Substitutions at the interface between a nanobody and an Acinetobacter HTH domain

The surface this nanobody covers is made of two helical stretches, a short strand and the adjoining loops. Leucines, a glycine and a tyrosine give it a largely nonpolar character, with glutamates and lysine adding charge. It belongs to an HTH iclR-type domain-containing protein from Acinetobacter, and the sequence here may be a single domain of that protein.

Target sequence: MNPNQKSVSNQVLAVGRTIGVLKFAVNETKPFQVSDVAKSVNDVNSFTVLRYIKTLIELGYIEKTTCFKYQATSLAKELINVSH

Starting nanobody: QVQLVESGGGLVQVGGSLRLSCVVSGSIPSLGLMGWYRQAPGKRREMVADIAVLGLTLYAGSVKGRFTISRDNAKKTSYLQMNNVKPEDTGVYYCRLNTWGDYWGQGTQVTVSS

A model of the two together, with the target as the first chain:
């Protein structure tokens, strides 16, 4: 990955990646694992994906289920999928 | 370790108001999603309201416009303001904290009398 391709950009890549994880979570109908996210959104680094999931849990947008799986909270689904 | 303690339950007349409080005690690295749930006798526990760390809220349709959830992150506390209560609001009210674990209070009884 070439994160410095635009040297004058102030883009914070972690923001975009975290939004991608949230969008993945909201679109899932079943609980998912870190590996599901890594394959779909960012296939290279599961530890990085877990960091984003951790942040979303602490903000209240993802919740951990009973078996090392995760799902979007109803609140997160309302945030992303409120269409009018 | 982590404990959730509800207070403020009791008897309230139809159309009245009641304010529930839930204090999180113990060592916890972050707060996460806070919420209130309720269970009437013989029924399943149902969501009443959720509130995210930054204040976004979600309400059950049956309480929307009558109940208000709020939180004070510095005090590790959530509140449920119940206005214009109805007989169907009777039940045990549980506070919930979901962060890296799923934590529940022991519940506080709310009884709406006519």
């Amino acid at each position: 990955m070439n994160p410095n391709q635009k040297s004058v950009s102030n883009q914070v890549l972690a923001v975009g990646r975290t939004i991608g994880v949230l969008k993945f979570a909201v679109n899932e109908t079943k609980p998912f694992q870190v590996s599901d996210v890594a394959k779909s959104v960012n296939d290279v680094n599961s530890f990085t994906v877990l960091r984003y999931i951790k942040t979303l849990i602490e903000l209240g947008y993802i919740e951990k289920t009973t078996c090392f799986k995760y799902q979007a909270t109803s609140l997160a689904k309302e945030l992303i999928n409120v269409s009018h | 370790q982590v404990q959730l303690v509800e207070s403020g339950g009791g008897l309230v007349q139809v159309g009245g108001s009641l304010r529930l409080s839930c204090v999180v005690s113990g060592s916890i690295p972050s707060l996460g999603l806070m919420g209130w749930y309720r269970q009437a006798p013989g029924k399943r526990r149902e969501m009443v309201a959720d509130i995210a760390v930054l204040g976004l809220t979600l309400y059950a349709g049956s309480v929307k416009g009558r109940f208000t959830i709020s939180r004070d992150n510095a005090k590790k506390t959530s509140y449920l303001q119940m206005n214009n209560v109805k007989p169907e609001d009777t039940g045990v009210y549980y506070c919930r904290l979901n962060t890296w674990g799923d934590y529940w209070g022991q519940g506080t009884q709310v009884t709406v009398s006519s």

Residues are numbered sequentially along each chain, not by an antibody scheme. At the start, the nanobody's CDR1 lies against target Glu58, Gly60 and Thr73. CDR2 covers target Leu59, Tyr61, Ser74, Leu75, Glu78 and Leu79, while CDR3 reaches target Lys54, Ile57, Glu58 and Glu63.

Every structure and every change in binding described here is predicted, and none is measured. All substitutions are in the nanobody, and each design is built from and compared with the best one so far, called the template.

Design 1. W100L replaces a CDR3 tryptophan that rests on target Lys54 and Ile57 and hydrogen-bonds to Glu58. Predicted binding is essentially unchanged, and the template stays. Leucine touches the same residues without the hydrogen bond, which suggests that neither that bond nor the large ring is essential.

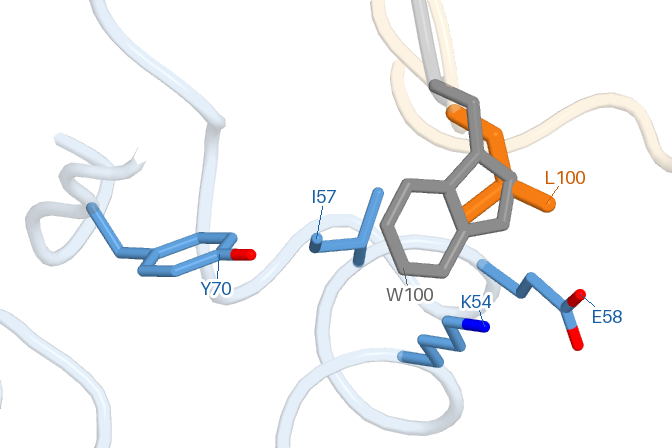
W100L beside target Lys54, Ile57, Glu58 and Tyr70, with the old side chain in gray, the new one in orange and target residues in blue. Throughout, dashed lines are the polar contacts of just the one model drawn; the text follows the consensus of the predictions, so the two can differ.

Design 2. I51F puts an aromatic ring in place of a CDR2 isoleucine that only grazes target Leu75. The predicted effect is strongly negative, so Ile51 stays. The nanobody cannot be placed reliably on the target, leaving no new contacts to interpret. This position usually faces into the nanobody's own core, where a ring might distort the base of CDR2.

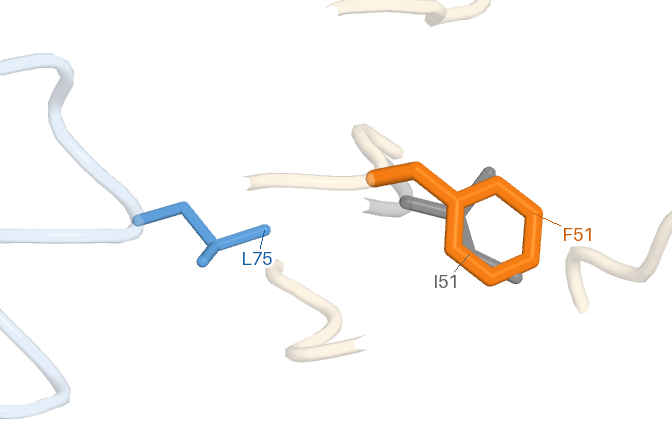
I51F near target Leu75, with the variant laid onto the template's pose.

Design 3. V53L lengthens a CDR2 residue that lies against target Leu59 and shares a backbone-to-backbone hydrogen bond with it. The substitution is predicted to improve binding, and this design becomes the template. Leu53 preserves those interactions and also reaches target Glu58. The longer side chain probably covers more of the helix end without disturbing the backbone pairing.

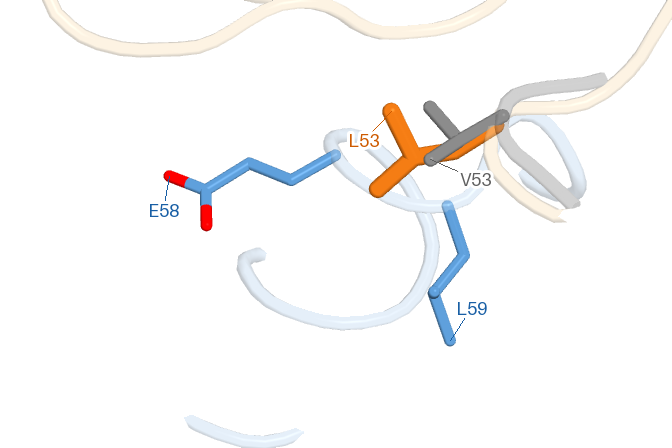
V53L with target Glu58 and Leu59.

Design 4. D50Y and T57F bring aromatic rings to two CDR2 positions, each in marginal contact with target Leu75. The design scores far below the template and is dropped. Its modelled placement is too uncertain to show contacts. The added bulk may crowd the interface or reshape the loop, but the loss cannot be assigned to either substitution.

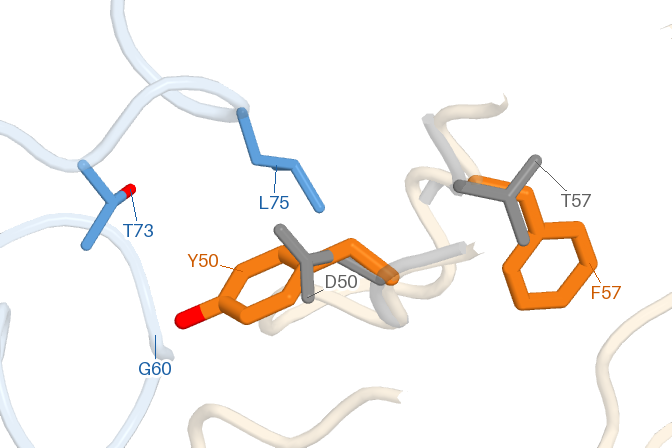
D50Y and T57F superimposed on the template's pose, with target Gly60, Thr73 and Leu75.

Design 5. L58K places a positive charge where a CDR2 leucine sits against target Ser74, Leu75 and Glu78. It is predicted to impair binding, and Leu58 is retained. Lysine reaches the same residues and forms a salt bridge with Glu78, while nanobody Ala52 loses contact with target Leu75. An exposed ion pair probably does not repay the loss of leucine's branched, nonpolar fit.

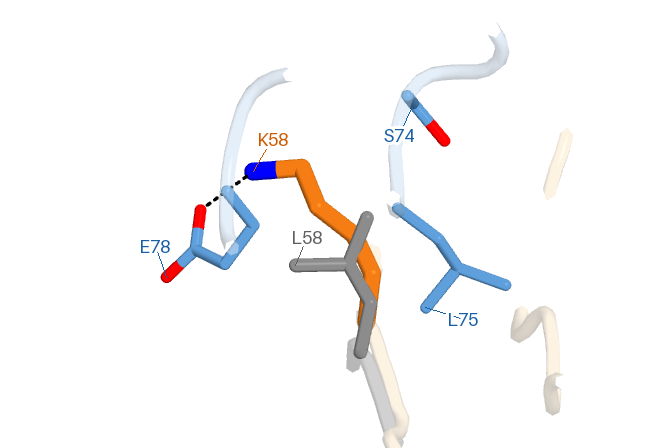
L58K with target Ser74, Leu75 and Glu78.

Design 6. N98R changes a CDR3 asparagine that only skims target Ile57 and Glu63. The predicted effect is positive, and Arg98 joins Leu53 in the template. The arginine lies along Glu63 and forms a salt bridge with it, while nanobody Arg96 gives up its own bridge to that residue. Since the bridge changes hands, the likely gain is a better placed ion pair with packing to support it.

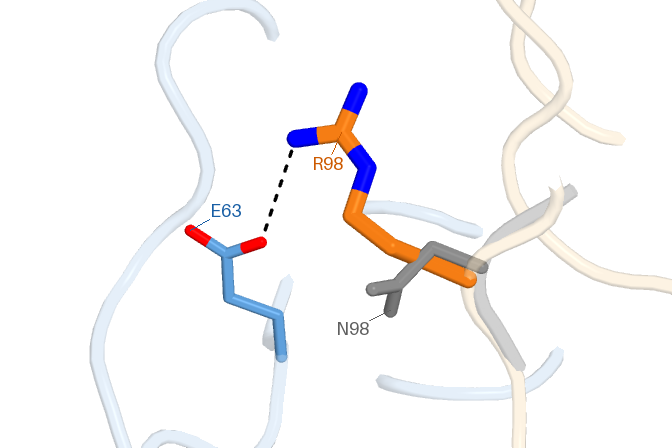
N98R with target Glu63.

Design 7. S30R swaps a small CDR1 serine, in contact with target Glu58, for a long, positively charged side chain. The design scores level with the template and is not carried forward. Arg30 keeps the contact and adds a salt bridge to Glu58. The cost of shedding water and immobilizing a flexible side chain may cancel the attraction.

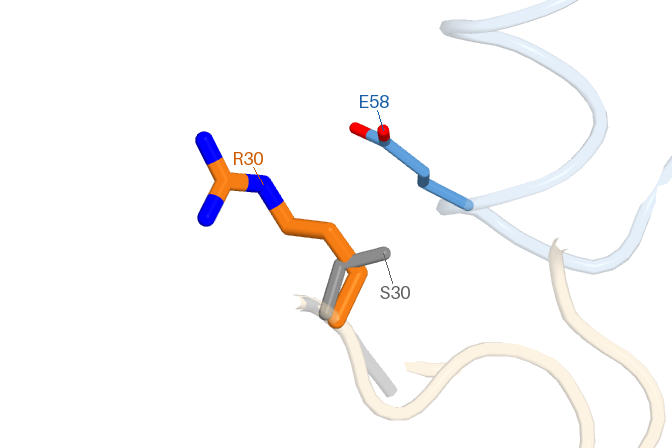
S30R with target Glu58.

Design 8. W100Y alters the CDR3 tryptophan, which in the current template leans on target Lys54 and Glu58. The predicted effect is neutral, so the template is unchanged. Tyrosine holds these contacts, adds Ile57 and hydrogen-bonds to Glu58. The additions may simply offset the smaller ring, or the position may be fairly indifferent to such details.

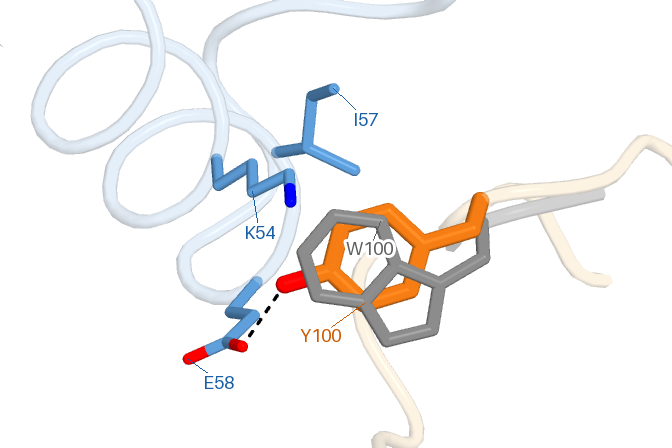
W100Y with target Lys54, Ile57 and Glu58.

Design 9. L56H replaces a CDR2 leucine lying on target Leu75 and Leu79, and T99I replaces a CDR3 threonine that brushes target Ile57. Together they leave predicted binding about where it is, and neither is kept. His56 stays on Leu75 and trades Leu79 for a hydrogen bond to target Tyr61. Ile99 meets target Glu58, and nanobody Ala52 parts from Leu75. Gains and losses may balance, though the separate effects are unknown.

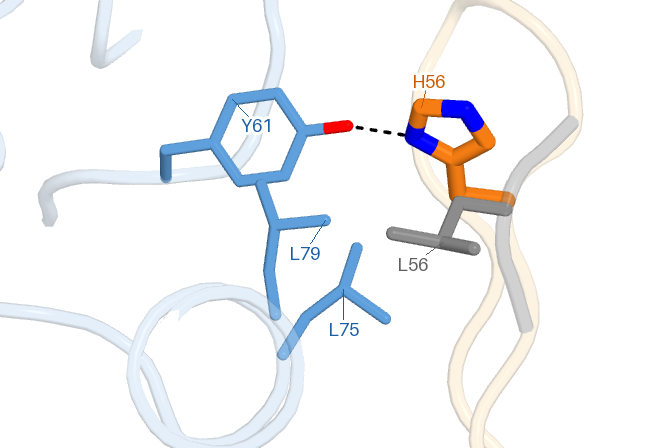
L56H with target Tyr61, Leu75 and Leu79.

Design 10. L54G removes a CDR2 side chain that rests on target Leu59, while T99V changes the CDR3 threonine at the fringe of target Ile57. The pair is predicted to impair binding and is discarded. Gly54 makes no consistent contact and Val99 remains marginal, although nanobody Ala52 gains contact with target Tyr61. Lost cover over Leu59 and a looser loop are plausible causes, but neither substitution is tested alone.

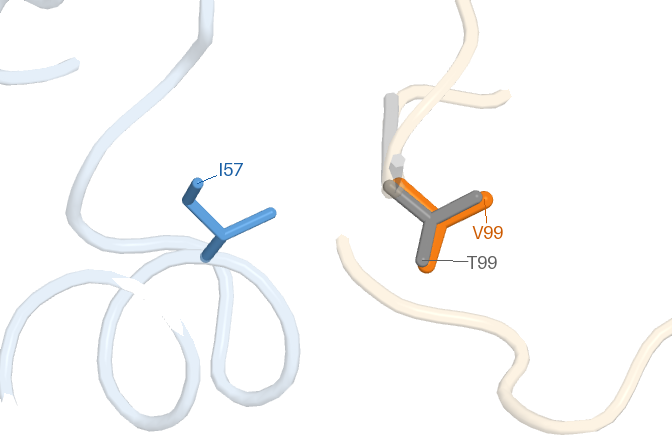
T99V with target Ile57.

Design 11. L56W enlarges the CDR2 leucine that spans target Leu75 and Leu79. No clear change in binding is predicted, and Leu56 remains. Tryptophan touches Leu79 but lets go of Leu75. Its broad nonpolar face may compensate for the lost contact, and the position appears to have room for it.

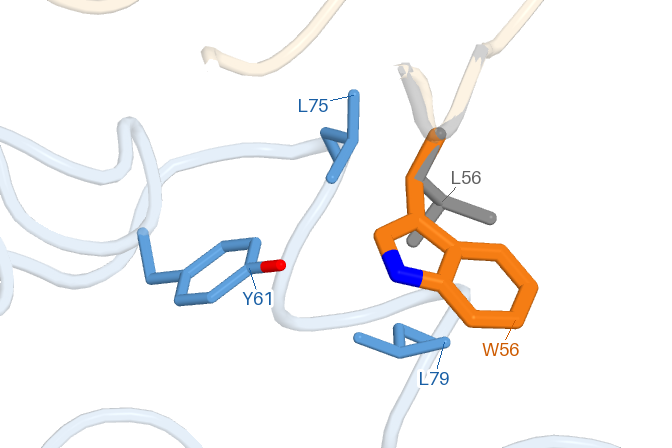
L56W with target Tyr61, Leu75 and Leu79.

Design 12. L33I moves the branch point of a CDR1 side chain that sits on target loop residues Gly60 and Thr73. The design scores below the template, which keeps Leu33. Isoleucine retains those contacts and adds target Leu75. Elsewhere in the nanobody, Ala52 gains target Tyr61 and Leu58 loses Leu75. Branching next to the backbone may shift the neighbouring side chains into a poorer fit.

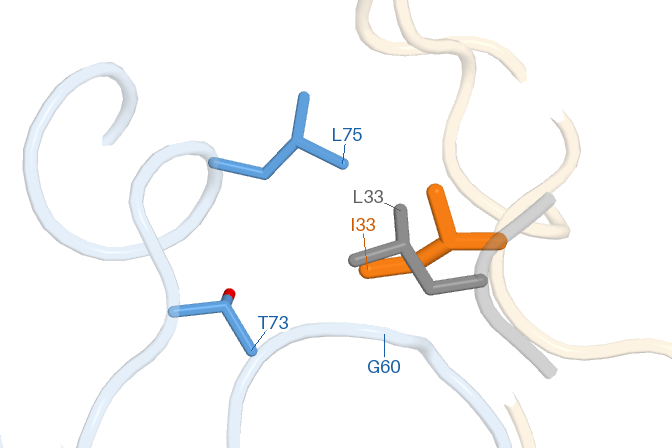
L33I with target Gly60, Thr73 and Leu75.

Design 13. A52V adds bulk to a CDR2 alanine that touches target Leu75. The predicted effect is negative, and alanine stays. Valine contacts target Gly60 and Tyr61 as well as Leu75, so touching more residues is no guarantee of a gain. The space is probably tight, and a larger group may strain the backbone pairing of neighbouring Leu53 with the target.

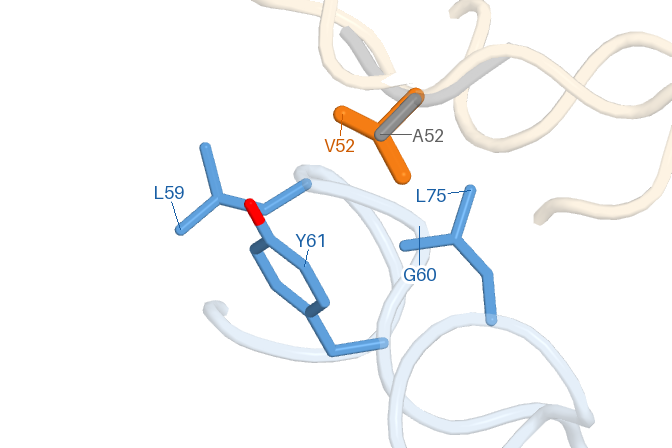
A52V with target Leu59, Gly60, Tyr61 and Leu75.

Design 14. S30H puts an imidazole ring in place of the CDR1 serine beside target Glu58. This design scores about the same as the template and is set aside. Histidine touches Glu58 just as serine does. Together with S30R, this suggests a peripheral position where side-chain identity matters little.

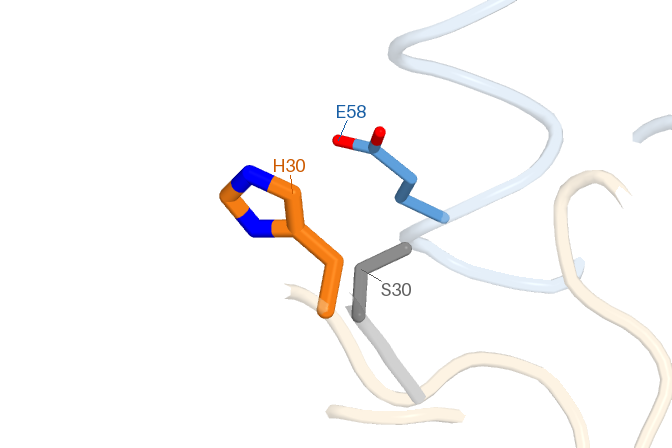
S30H with target Glu58.

Design 15. L56A and L58V shorten two CDR2 leucines, the first lying on target Leu75 and Leu79 and the second on Ser74, Leu75 and Glu78. The combination is predicted to impair binding, so both leucines remain. Ala56 no longer reaches Leu79, and Val58 no longer reaches Ser74. Thinner coverage of this target helix is the likely cause, though this design alone cannot apportion the loss.

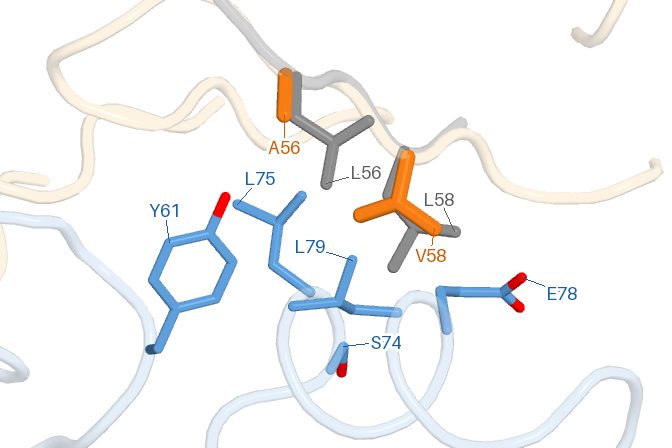
L56A and L58V with target Tyr61, Ser74, Leu75, Glu78 and Leu79.

Design 16. R98T exchanges the CDR3 arginine, salt-bridged to target Glu63, for a short, neutral residue. The result scores below the template, and Arg98 is kept. Threonine makes only glancing contact with Glu63. Both asparagine and threonine fall short of arginine here, supporting the inference that this position benefits from reach and positive charge.

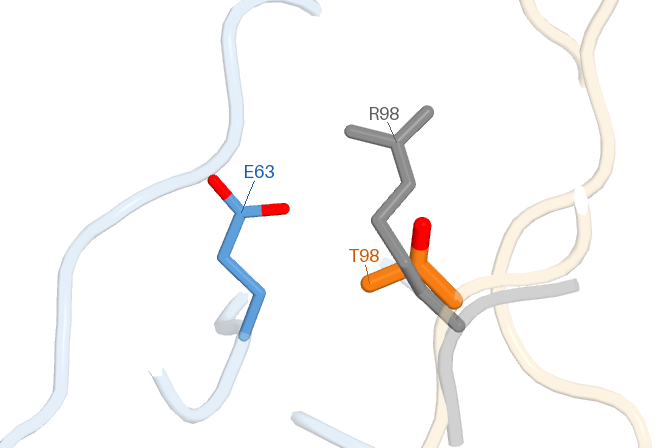
R98T with target Glu63.

Design 17. L31P changes a CDR1 leucine that scarcely meets target Glu58, and W100Y changes the CDR3 tryptophan resting on target Lys54 and Glu58. The pair is predicted to improve binding, and both enter the template. Pro31 settles against Glu58 as nanobody Ser30 loses that contact. Tyr100 touches Lys54, Ile57 and Glu58 and hydrogen-bonds to the last. Because W100Y alone is neutral on the same template in design 8, the gain appears to need proline, by itself or together with tyrosine. Its ring may stiffen CDR1 in a suitable shape.

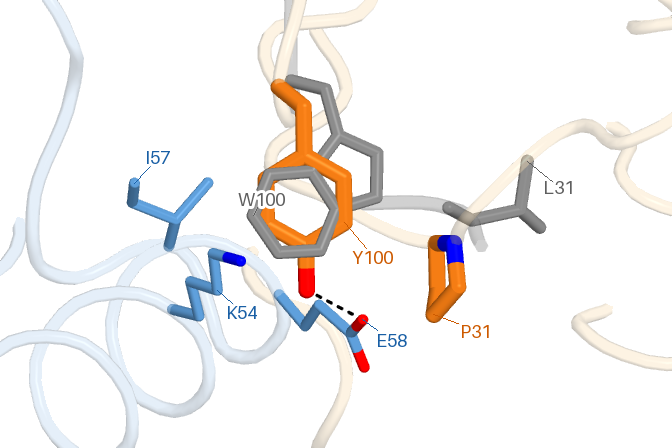
L31P and W100Y with target Lys54, Ile57 and Glu58.

Design 18. L58V, now on its own, trims the CDR2 leucine that covers target Ser74, Leu75 and Glu78. The predicted effect is negative, and the template stands. Valine keeps Leu75 and Glu78 but again misses Ser74, so this substitution could account for at least part of the loss in design 15. Since lysine also scores below leucine, both length and nonpolar shape seem to matter.

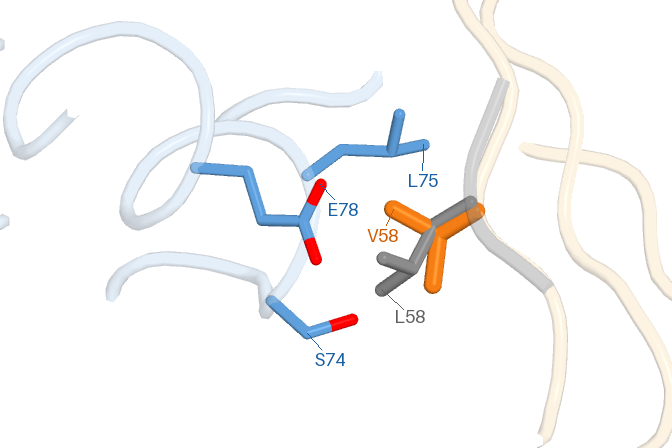
L58V with target Ser74, Leu75 and Glu78.

Design 19. Y100F removes the hydroxyl from the CDR3 tyrosine, which lies on target Lys54, Ile57 and Glu58 and hydrogen-bonds to Glu58. Predicted binding hardly moves, and Tyr100 stays. Phenylalanine keeps the packing without the hydrogen bond. As in design 1, that bond seems to add little, perhaps because water serves the glutamate equally well.

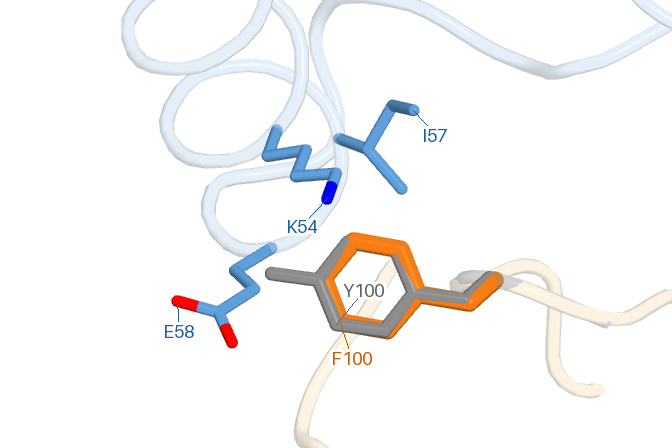
Y100F with target Lys54, Ile57 and Glu58.

The best design overall is design 17, which carries L31P, V53L, N98R and W100Y. It scores far above the starting nanobody, and its interface is predicted with confidence.

Final nanobody: QVQLVESGGGLVQVGGSLRLSCVVSGSIPSPGLMGWYRQAPGKRREMVADIALLGLTLYAGSVKGRFTISRDNAKKTSYLQMNNVKPEDTGVYYCRLRTYGDYWGQGTQVTVSS

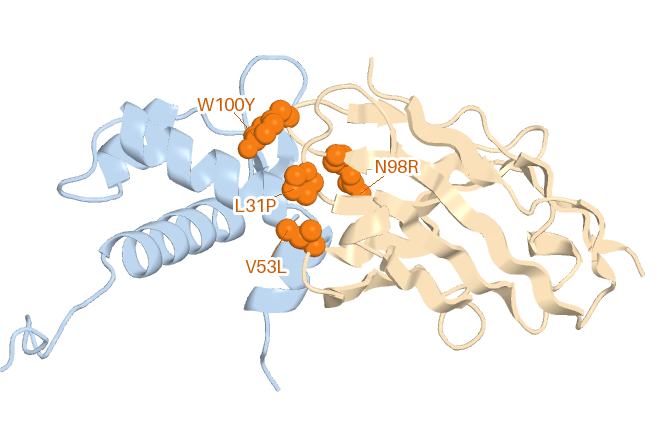
The whole final complex, with the target in pale blue, the nanobody in pale orange and the side chains that differ from the start as orange spheres.

Against this target, the predictions favor a closely fitted, nonpolar CDR2. Nanobody Leu53 pairs its backbone with target Leu59 and covers that residue together with Leu54, while nanobody Leu56 and Leu58 lie along the helix bearing target Leu75. Leucine is preferred to valine at positions 53 and 58, and to isoleucine at position 33, over target Gly60 and Thr73. Position 52 does better with a small alanine. Around this patch, the predictions favor arginine at 98 to pair with target Glu63, and proline at 31 against target Glu58, at least alongside Tyr100. Position 100 accepts several sizeable aromatic or aliphatic side chains, and positions 30 and 56 also allow some variety.

The predictions argue most strongly against aromatic bulk at position 51, or at 50 and 57 together. They also disfavor valine at 52, a shortened or positively charged residue at 58, a short neutral one at 98, and glycine at 54 combined with valine at 99. Extra polar bonds to target Glu58 bring no clear predicted gain by themselves, and a salt bridge to target Glu78 does not make up for the leucine it replaces.